The binder covered a loop-rich surface of a Tse2 ADP-ribosyltransferase toxin domain-containing protein from Gammaproteobacteria. On this surface, lysines and arginines lay among nonpolar side chains, with a few strand residues and one helix residue completing the site.

Target sequence: MLTSAEIFISDYTELFLDLYRFGNASSPRFDHIRPMKDAIIQNRNGIKYILADGNGISAFSSVPSGKKGTWKLPKGTPLPQGVKLVIDKRPGRENHYMLAPNVTMKLSEFHALMDQVREHAQRIS

Starting minibinder, 83 residues: MVFELGDYILLVDRDKKGKILFLIIFKEDYADFLKDLKEGEVKEDDYFSYPTEEDFERMKEFFKNNFGKELTEEELKERFGLQ

Folding the sequences together gives this model.
């Protein structure tokens, strides 16, 4: 029985499929985490932490064609140590994935890990 | 409606039917968000959401975690116009 925030998938070292994220013309917006909606943020003595509860930055295995600001993370993209892929298993969420912290960490540390992932992102529209 | 909450911004809006929409972002991201919205890079449907019971529970945790404040759902609705 899994007792962590992740539902079924942990310990991937790379993406097993192409994932897509909507951003803007210059960025997939991995650094624009929405508190509460994307992940839980805690202030611990003036330092912000991101909780490892399975929440994370959304990405999708399929997207409507023609939407501008679409970024692709190709299958095989390495995930840095500290980032895990979470598969959303809820009905109606079959194309939804999250890139999530594998342990509760400083938000600045998670941003640095996601900067490494961002290096592999390719704008396709 | 724009509410400044320390290092965060709470945005509350209404759709064409008058239903409440909300979004919390980091204050430091607000200028980029407004730019993306103005340029059509951000759709309100992609970022704003209609508040659910789960959202109110998360919002209570947000205030407790970031400000040490224990607010009820009713207090959140009244203070921020989320009714």
């Amino acid at each position: 029985m899994l007792t962590s925030a992740e539902i079924f998938i942990s310990d991937y070292t790379e993406l097993f499929l192409d994932l897509y994220r909507f951003g803007n013309a210059s960025s997939p917006r991995f650094d624009h985490i929405r508190p509460m909606k994307d992940a839980i943020i805690q202030n611990r003595n003036g330092i912000k932490y991101i909780l490892a509860d399975g929440n994370g930055i959304s990405a999708f295995s399929s997207v409507p064609s023609g939407k501008k600001g679409t970024w692709k993370l190709p299958k095989g993209t390495p995930l840095p140590q500290g980032v895990k892929l979470v598969i959303d298993k809820r009905p109606g969420r079959e194309n939804h994935y999250m890139l999530a912290p594998n342990v509760t960490m400083k938000l600045s540390e998670f941003h640095a890990l996601m900067d490494q992932v961002r290096e592999h992102a390719q704008r396709i529209s | 409606m724009v509410f400044e909450l320390g290092d965060y911004i709470l945005l509350v809006d209404r759709d064409k039917k008058g239903k409440i929409l909300f979004l919390i972002i980091f204050k430091e991201d607000y200028a980029d968000f407004l730019k993306d919205l103005k340029e059509g890079e951000v759709k309100e449907d992609d970022y704003f959401s209609y508040p659910t019971e789960e959202d109110f529970e998360r919002m209570k945790e947000f205030f407790k975690n970031n400000f040490g404040k224990e607010l009820t759902e009713e207090e959140l609705k009244e203070r921020f116009g989320l009714q």

Every structure and outcome here reflects a computational prediction of the interface, and none was measured in a lab. Each variant was compared with the parent, meaning the best design up to that point.

## Variant 1: E41M

The binder's loop residue E41 rested against target N24. Introduced into the starting design, E41M produced a gain in predicted binding. Methionine kept that contact and also reached target K68, perhaps because an uncharged side chain lay more comfortably along the lysine's hydrocarbon stem. This variant became the parent.

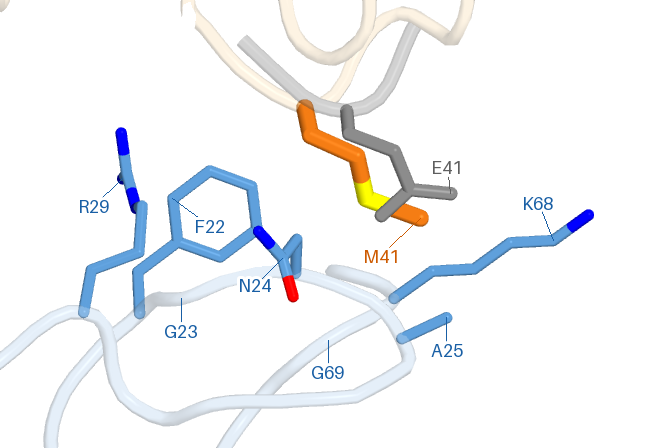
E41M, with the old side chain in gray, the new one in orange, and target residues including N24 and K68 in blue. Each close-up shows one of several predicted models, with close polar atoms joined by dashes; the description keeps to bonds found in a majority of the models.

## Variant 2: F26S

F26, on the binder's third strand, sat among target P35, I41, K48 and L107. F26S was flagged for a large predicted loss of affinity. The binder could no longer be placed reliably on the target, probably because a small, polar serine could not cover this mostly nonpolar patch.

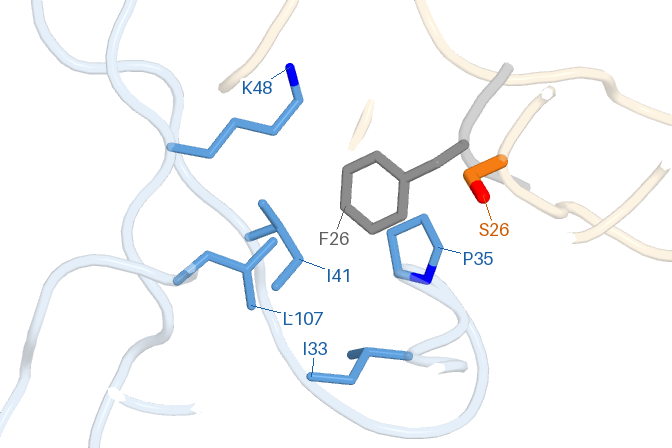
F26S beside target I33, P35, I41, K48 and L107.

## Variant 3: M41F + E61R

Binder M41 touched target N24 and K68, while E61, on the binder's second helix, only grazed target I40. Under M41F + E61R, modelled binding was better. Phenylalanine extended its reach to target A25 and G69, and arginine settled against I40. Either added contact could have helped, and both changes were carried forward.

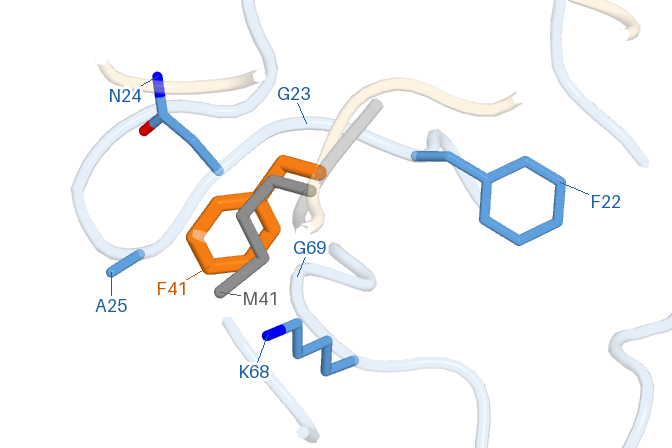
M41F beside target N24, A25, K68 and G69.

## Variant 4: V42T

The binder's loop residue V42 had only marginal contact with target R29. Introduced into the parent, V42T lowered predicted binding. Threonine was just as peripheral, so its own contacts did not explain the result. Nearby, binder Y47 gained a hydrogen bond to R29 while binder D46 lost a salt bridge to target R34, suggesting an unfavorable shift in the loop.

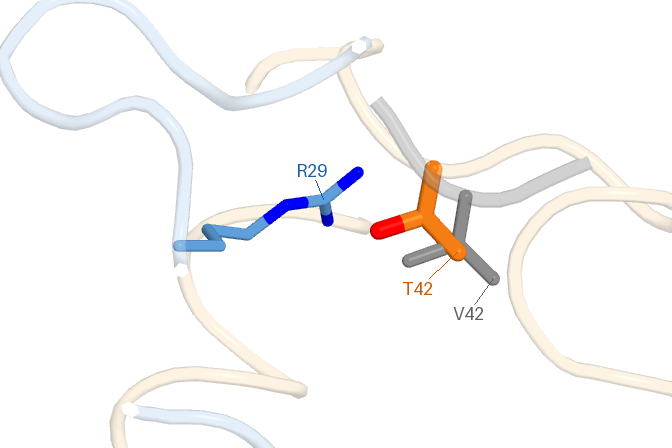
V42T near target R29.

## Variant 5: F26E + D36S

Binder F26 covered the patch around target P35 and I41. D36, on the binder's first helix, made a hydrogen bond to target N24 and a salt bridge to target R29. The prediction for F26E + D36S pointed to a loss of affinity. Glutamate traded the ring's packing for a salt bridge to target K48, and serine kept the bond to N24 but lost R29. The cost could not be assigned to either change alone.

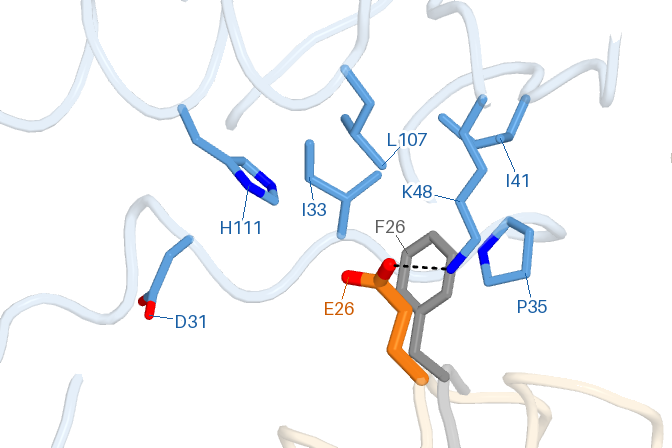
F26E among target residues including P35, I41, K48 and L107.

## Variant 6: F41E

Binder F41 lay across target N24, A25, K68 and G69. Under F41E, predicted binding was far worse. Glutamate still touched N24 and formed a hydrogen bond to the A25 backbone, but it let go of K68 and G69. Since binder R61 remained in place, this variant showed that position 41 mattered in itself, probably through broad nonpolar contact that the hydrogen bond could not replace.

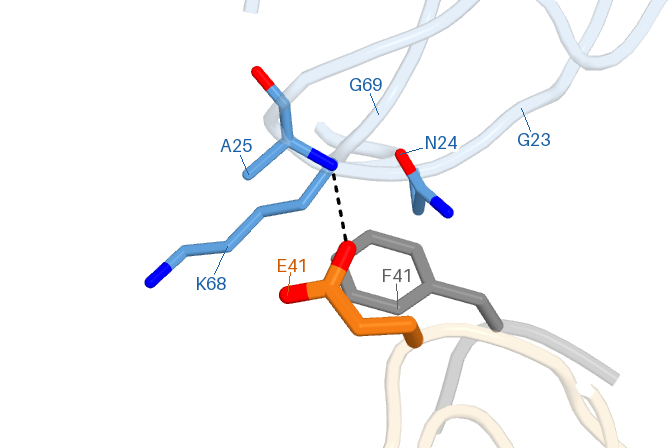
F41E beside target N24, A25, K68 and G69.

## Variant 7: F26E + N66E

Binder F26 occupied the patch containing target I41, and N66, on the binder's second helix, hydrogen-bonded to that residue's backbone. Together, F26E + N66E produced a large loss in computed binding. E26 again paired with target K48, while E66 bonded to the backbone of target N43 instead. Losing the ring probably hurt, and the change at position 66 may have added to the damage.

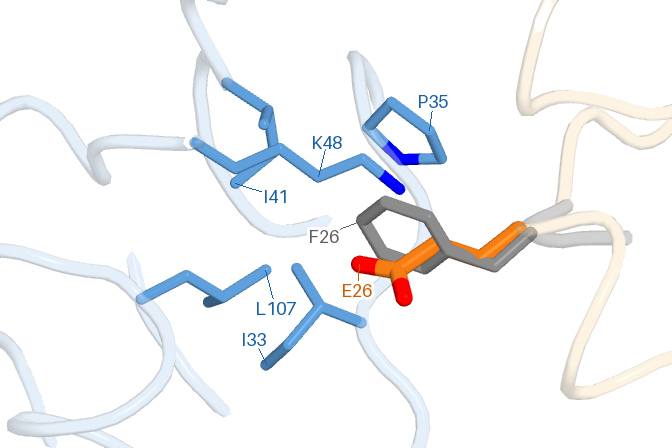
F26E beside target I33, P35, I41, K48 and L107.

## Variant 8: F48L

The binder's loop residue F48 leaned on target M36 and K37. F48L registered as about neutral for predicted affinity. Leucine kept only the K37 contact, suggesting that this ring's contact with M36 was dispensable. The parent retained F48.

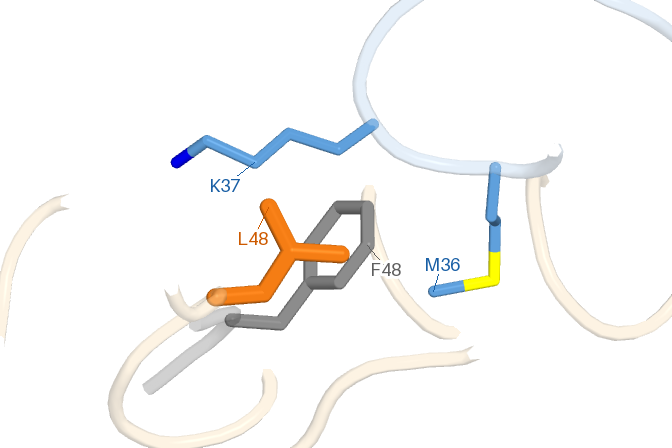
F48L beside target M36 and K37.

## Variant 9: D36Q

Binder D36 linked target N24 and R29 through its hydrogen bond and salt bridge. Under D36Q, modelled binding was much worse. Glutamine still touched N24 but made neither interaction, and binder D45 and D46 lost backbone hydrogen bonds to the target. Aspartate's short reach and negative charge both appeared to suit this spot.

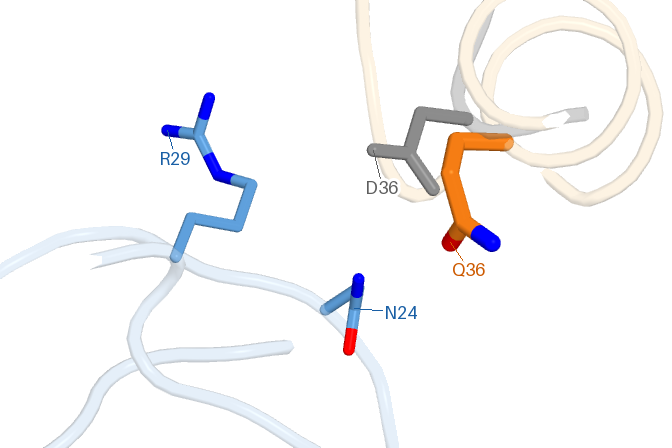
D36Q beside target N24 and R29.

## Variant 10: Y8Q

Y8, on the binder's second strand, lay against target P35 and K48. Placed in the parent, Y8Q caused a steep drop in predicted binding. Glutamine touched only P35, and neighboring binder D7 also lost its packing against K48. The broad tyrosine ring may have held the lysine side chain in position.

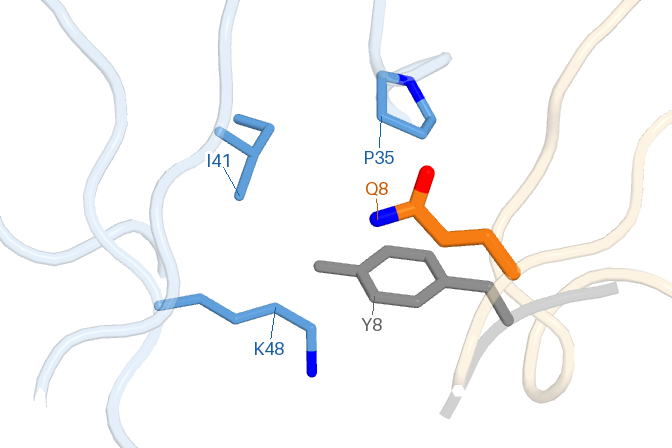
Y8Q beside target P35, I41 and K48.

## Variant 11: P51L

The binder's loop residue P51 made no consistent contact with the target. P51L was flagged for a predicted affinity gain. Leucine made none either, so direct contact could not explain the result. Replacing a rigid proline may have let the loop adjust: binder Y47 gained packing and a backbone hydrogen bond with target R34, although some contacts with target K37 and H32 disappeared. This variant became the parent.

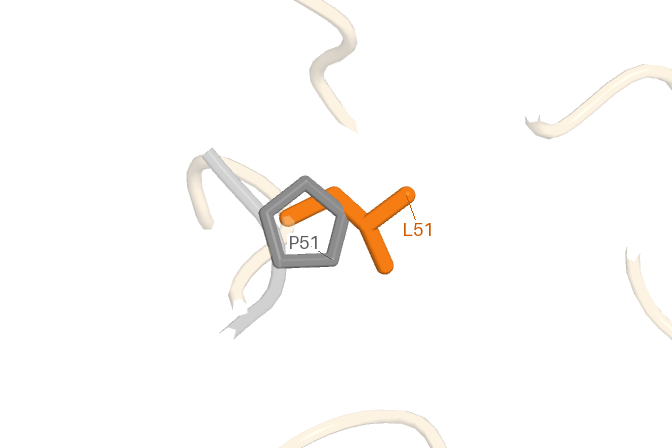
P51L, with no target residue close enough to be drawn.

## Variant 12: F62V

F62, on the binder's second helix, pressed against target P35 and M36. Under F62V, predicted binding was far worse. Valine merely brushed M36, and binder N65 and N66 lost their hydrogen bonds to the target backbone at N43 and I41. The larger side chain probably helped seat this part of the helix.

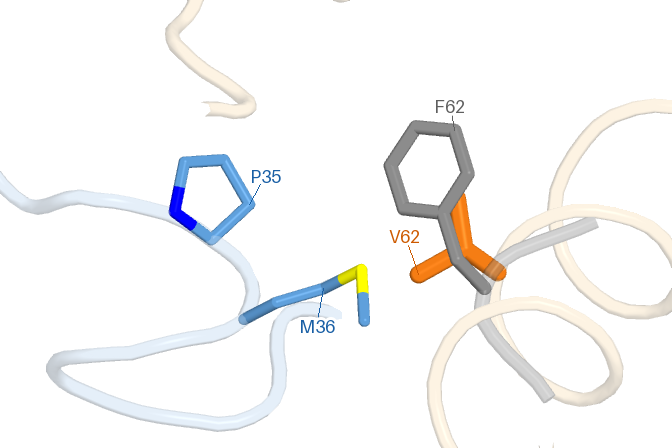
F62V beside target P35 and M36.

## Variant 13: Y8D

Binder Y8 still spanned target P35 and K48. Introduced into the parent, Y8D produced a large loss in predicted binding. No reliable bound arrangement emerged. A negative charge near a lysine can look attractive, but here it apparently could not make up for the missing ring.

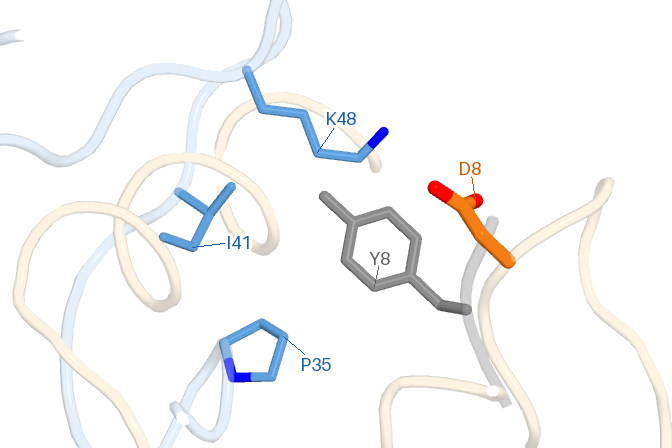
Y8D laid onto the parent's pose, beside target P35, I41 and K48.

## Variant 14: F62R

The ring of binder F62 contacted target P35 and M36. The prediction for F62R signalled a large affinity loss. Arginine reached target M1 and M36 but not P35, while binder F22 and I24 lost contact with M36. Together with the valine result, this suggested that the position needed both bulk and nonpolar character.

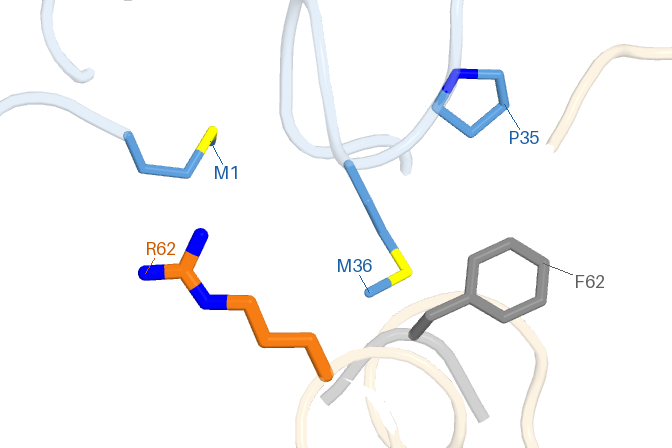
F62R beside target M1, P35 and M36.

## Variant 15: F26V + D36S

In this parent, binder F26 touched target I33, P35, I41, K48 and L107, and binder D36 engaged target N24 and R29. Under F26V + D36S, computed binding was far worse. Valine only skimmed I33, and serine again bonded to N24 without the salt bridge. Although the two effects were not separated, valine looked too small for the patch despite being nonpolar.

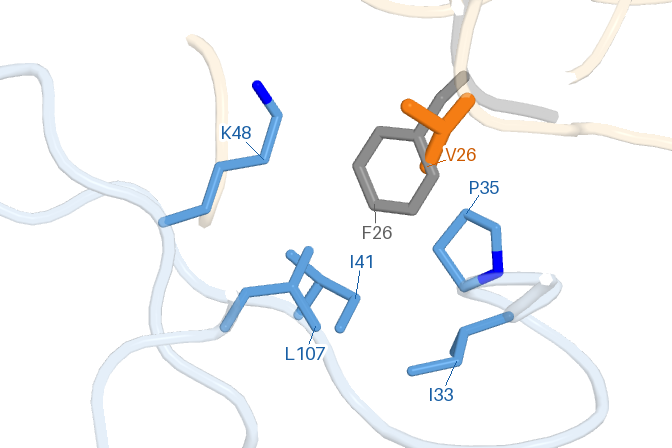
F26V beside target I33, P35, I41, K48 and L107.

## Variant 16: L23N

L23, on the binder's third strand, rested against target R34. Introducing L23N weakened predicted binding. Asparagine touched both R34 and target K37, so lost contact was not the explanation. Leucine may simply have been a better match for the arginine's hydrocarbon stem than a polar amide was.

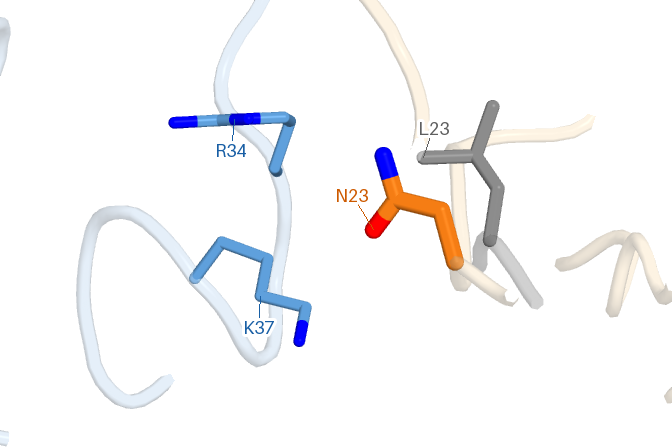
L23N beside target R34 and K37.

## Variant 17: D29E

D29, on the binder's first helix, touched target H32. D29E came out about level in predicted affinity. The longer side chain kept H32 and added a hydrogen bond to the backbone of target I33. Losses elsewhere, including binder F26's contact with target P35, may have offset that bond. The change was not kept.

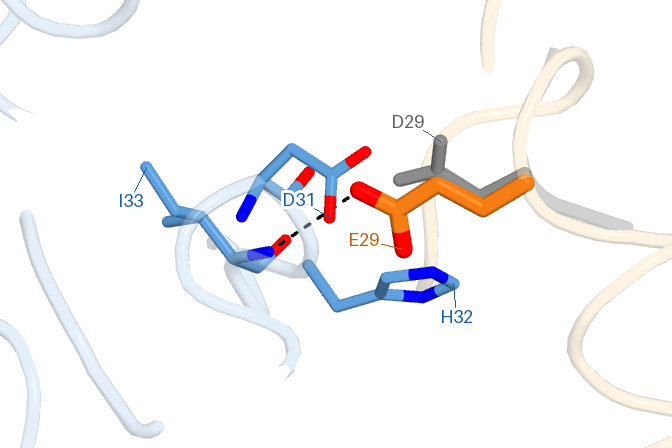
D29E beside target D31, H32 and I33.

## Variant 18: Y8I

Binder Y8 had target P35 and K48 as its partners. Under Y8I, modelled binding was much worse. Isoleucine made no lasting contact with the target. With glutamine and aspartate also faring poorly, the likely requirement was tyrosine's reach and flat shape, which nonpolar character alone did not supply.

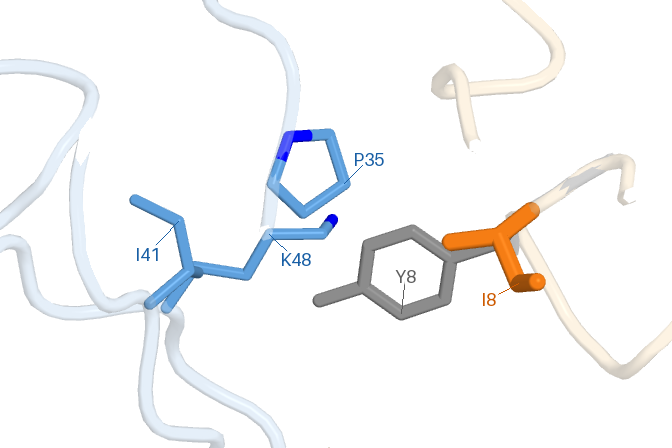
Y8I beside target P35, I41 and K48.

## Variant 19: D32A

D32, on the binder's first helix, lay against target H32. Introduced into the parent, D32A produced little net change in predicted binding. Alanine scarcely reached the histidine, suggesting that this contact contributed little. The parent kept D32.

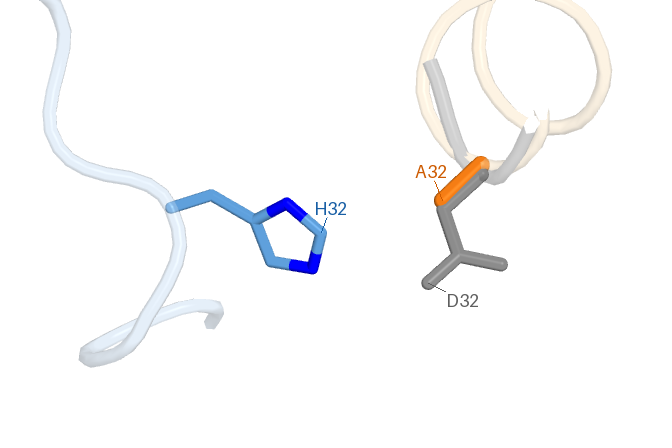
D32A near target H32.

## The final design and what the target favored

The best design was variant 11, which carried E41F + P51L + E61R relative to the start. It was predicted to bind far better than the starting design, and its interface was modelled with confidence.

Final sequence: MVFELGDYILLVDRDKKGKILFLIIFKEDYADFLKDLKEGFVKEDDYFSYLTEEDFERMKRFFKNNFGKELTEEELKERFGLQ

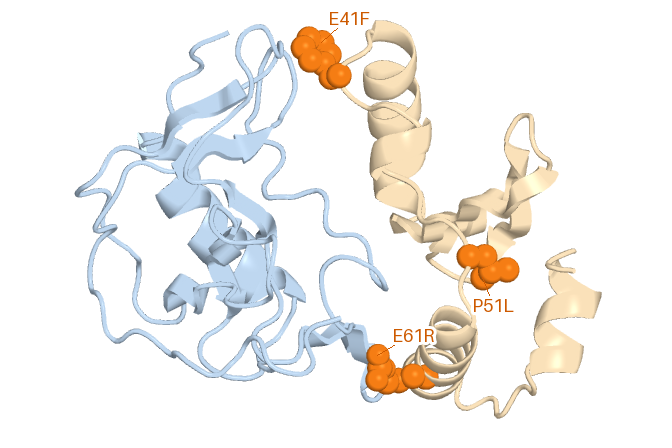
The final complex, with the target in pale blue, the binder in pale orange, and side chains that differ from the start as orange spheres.

The predictions favored large aromatic side chains at binder positions 8, 26 and 62, gathered around target P35. Y8 extended this cluster to target K48, F26 to target I33, I41 and L107, and F62 to target M36. At a second site around target N24, they favored a bulky nonpolar residue at binder position 41, with phenylalanine in the best design, and aspartate at position 36 to engage both N24 and target R29.

Elsewhere on the binder, they preferred leucine to asparagine at 23, valine to threonine at 42, and leucine to proline at 51, the last apparently through an indirect effect. R61 was retained but never tested alone, and positions 29, 32 and 48 tolerated the one change tried at each. The predictions argued most strongly against shrinking the key aromatic residues, replacing them with polar or charged ones, or exchanging D36 for glutamine. Variants that gave up one of those rings scored as weaker predicted binders even when they gained a salt bridge or hydrogen bond in its place.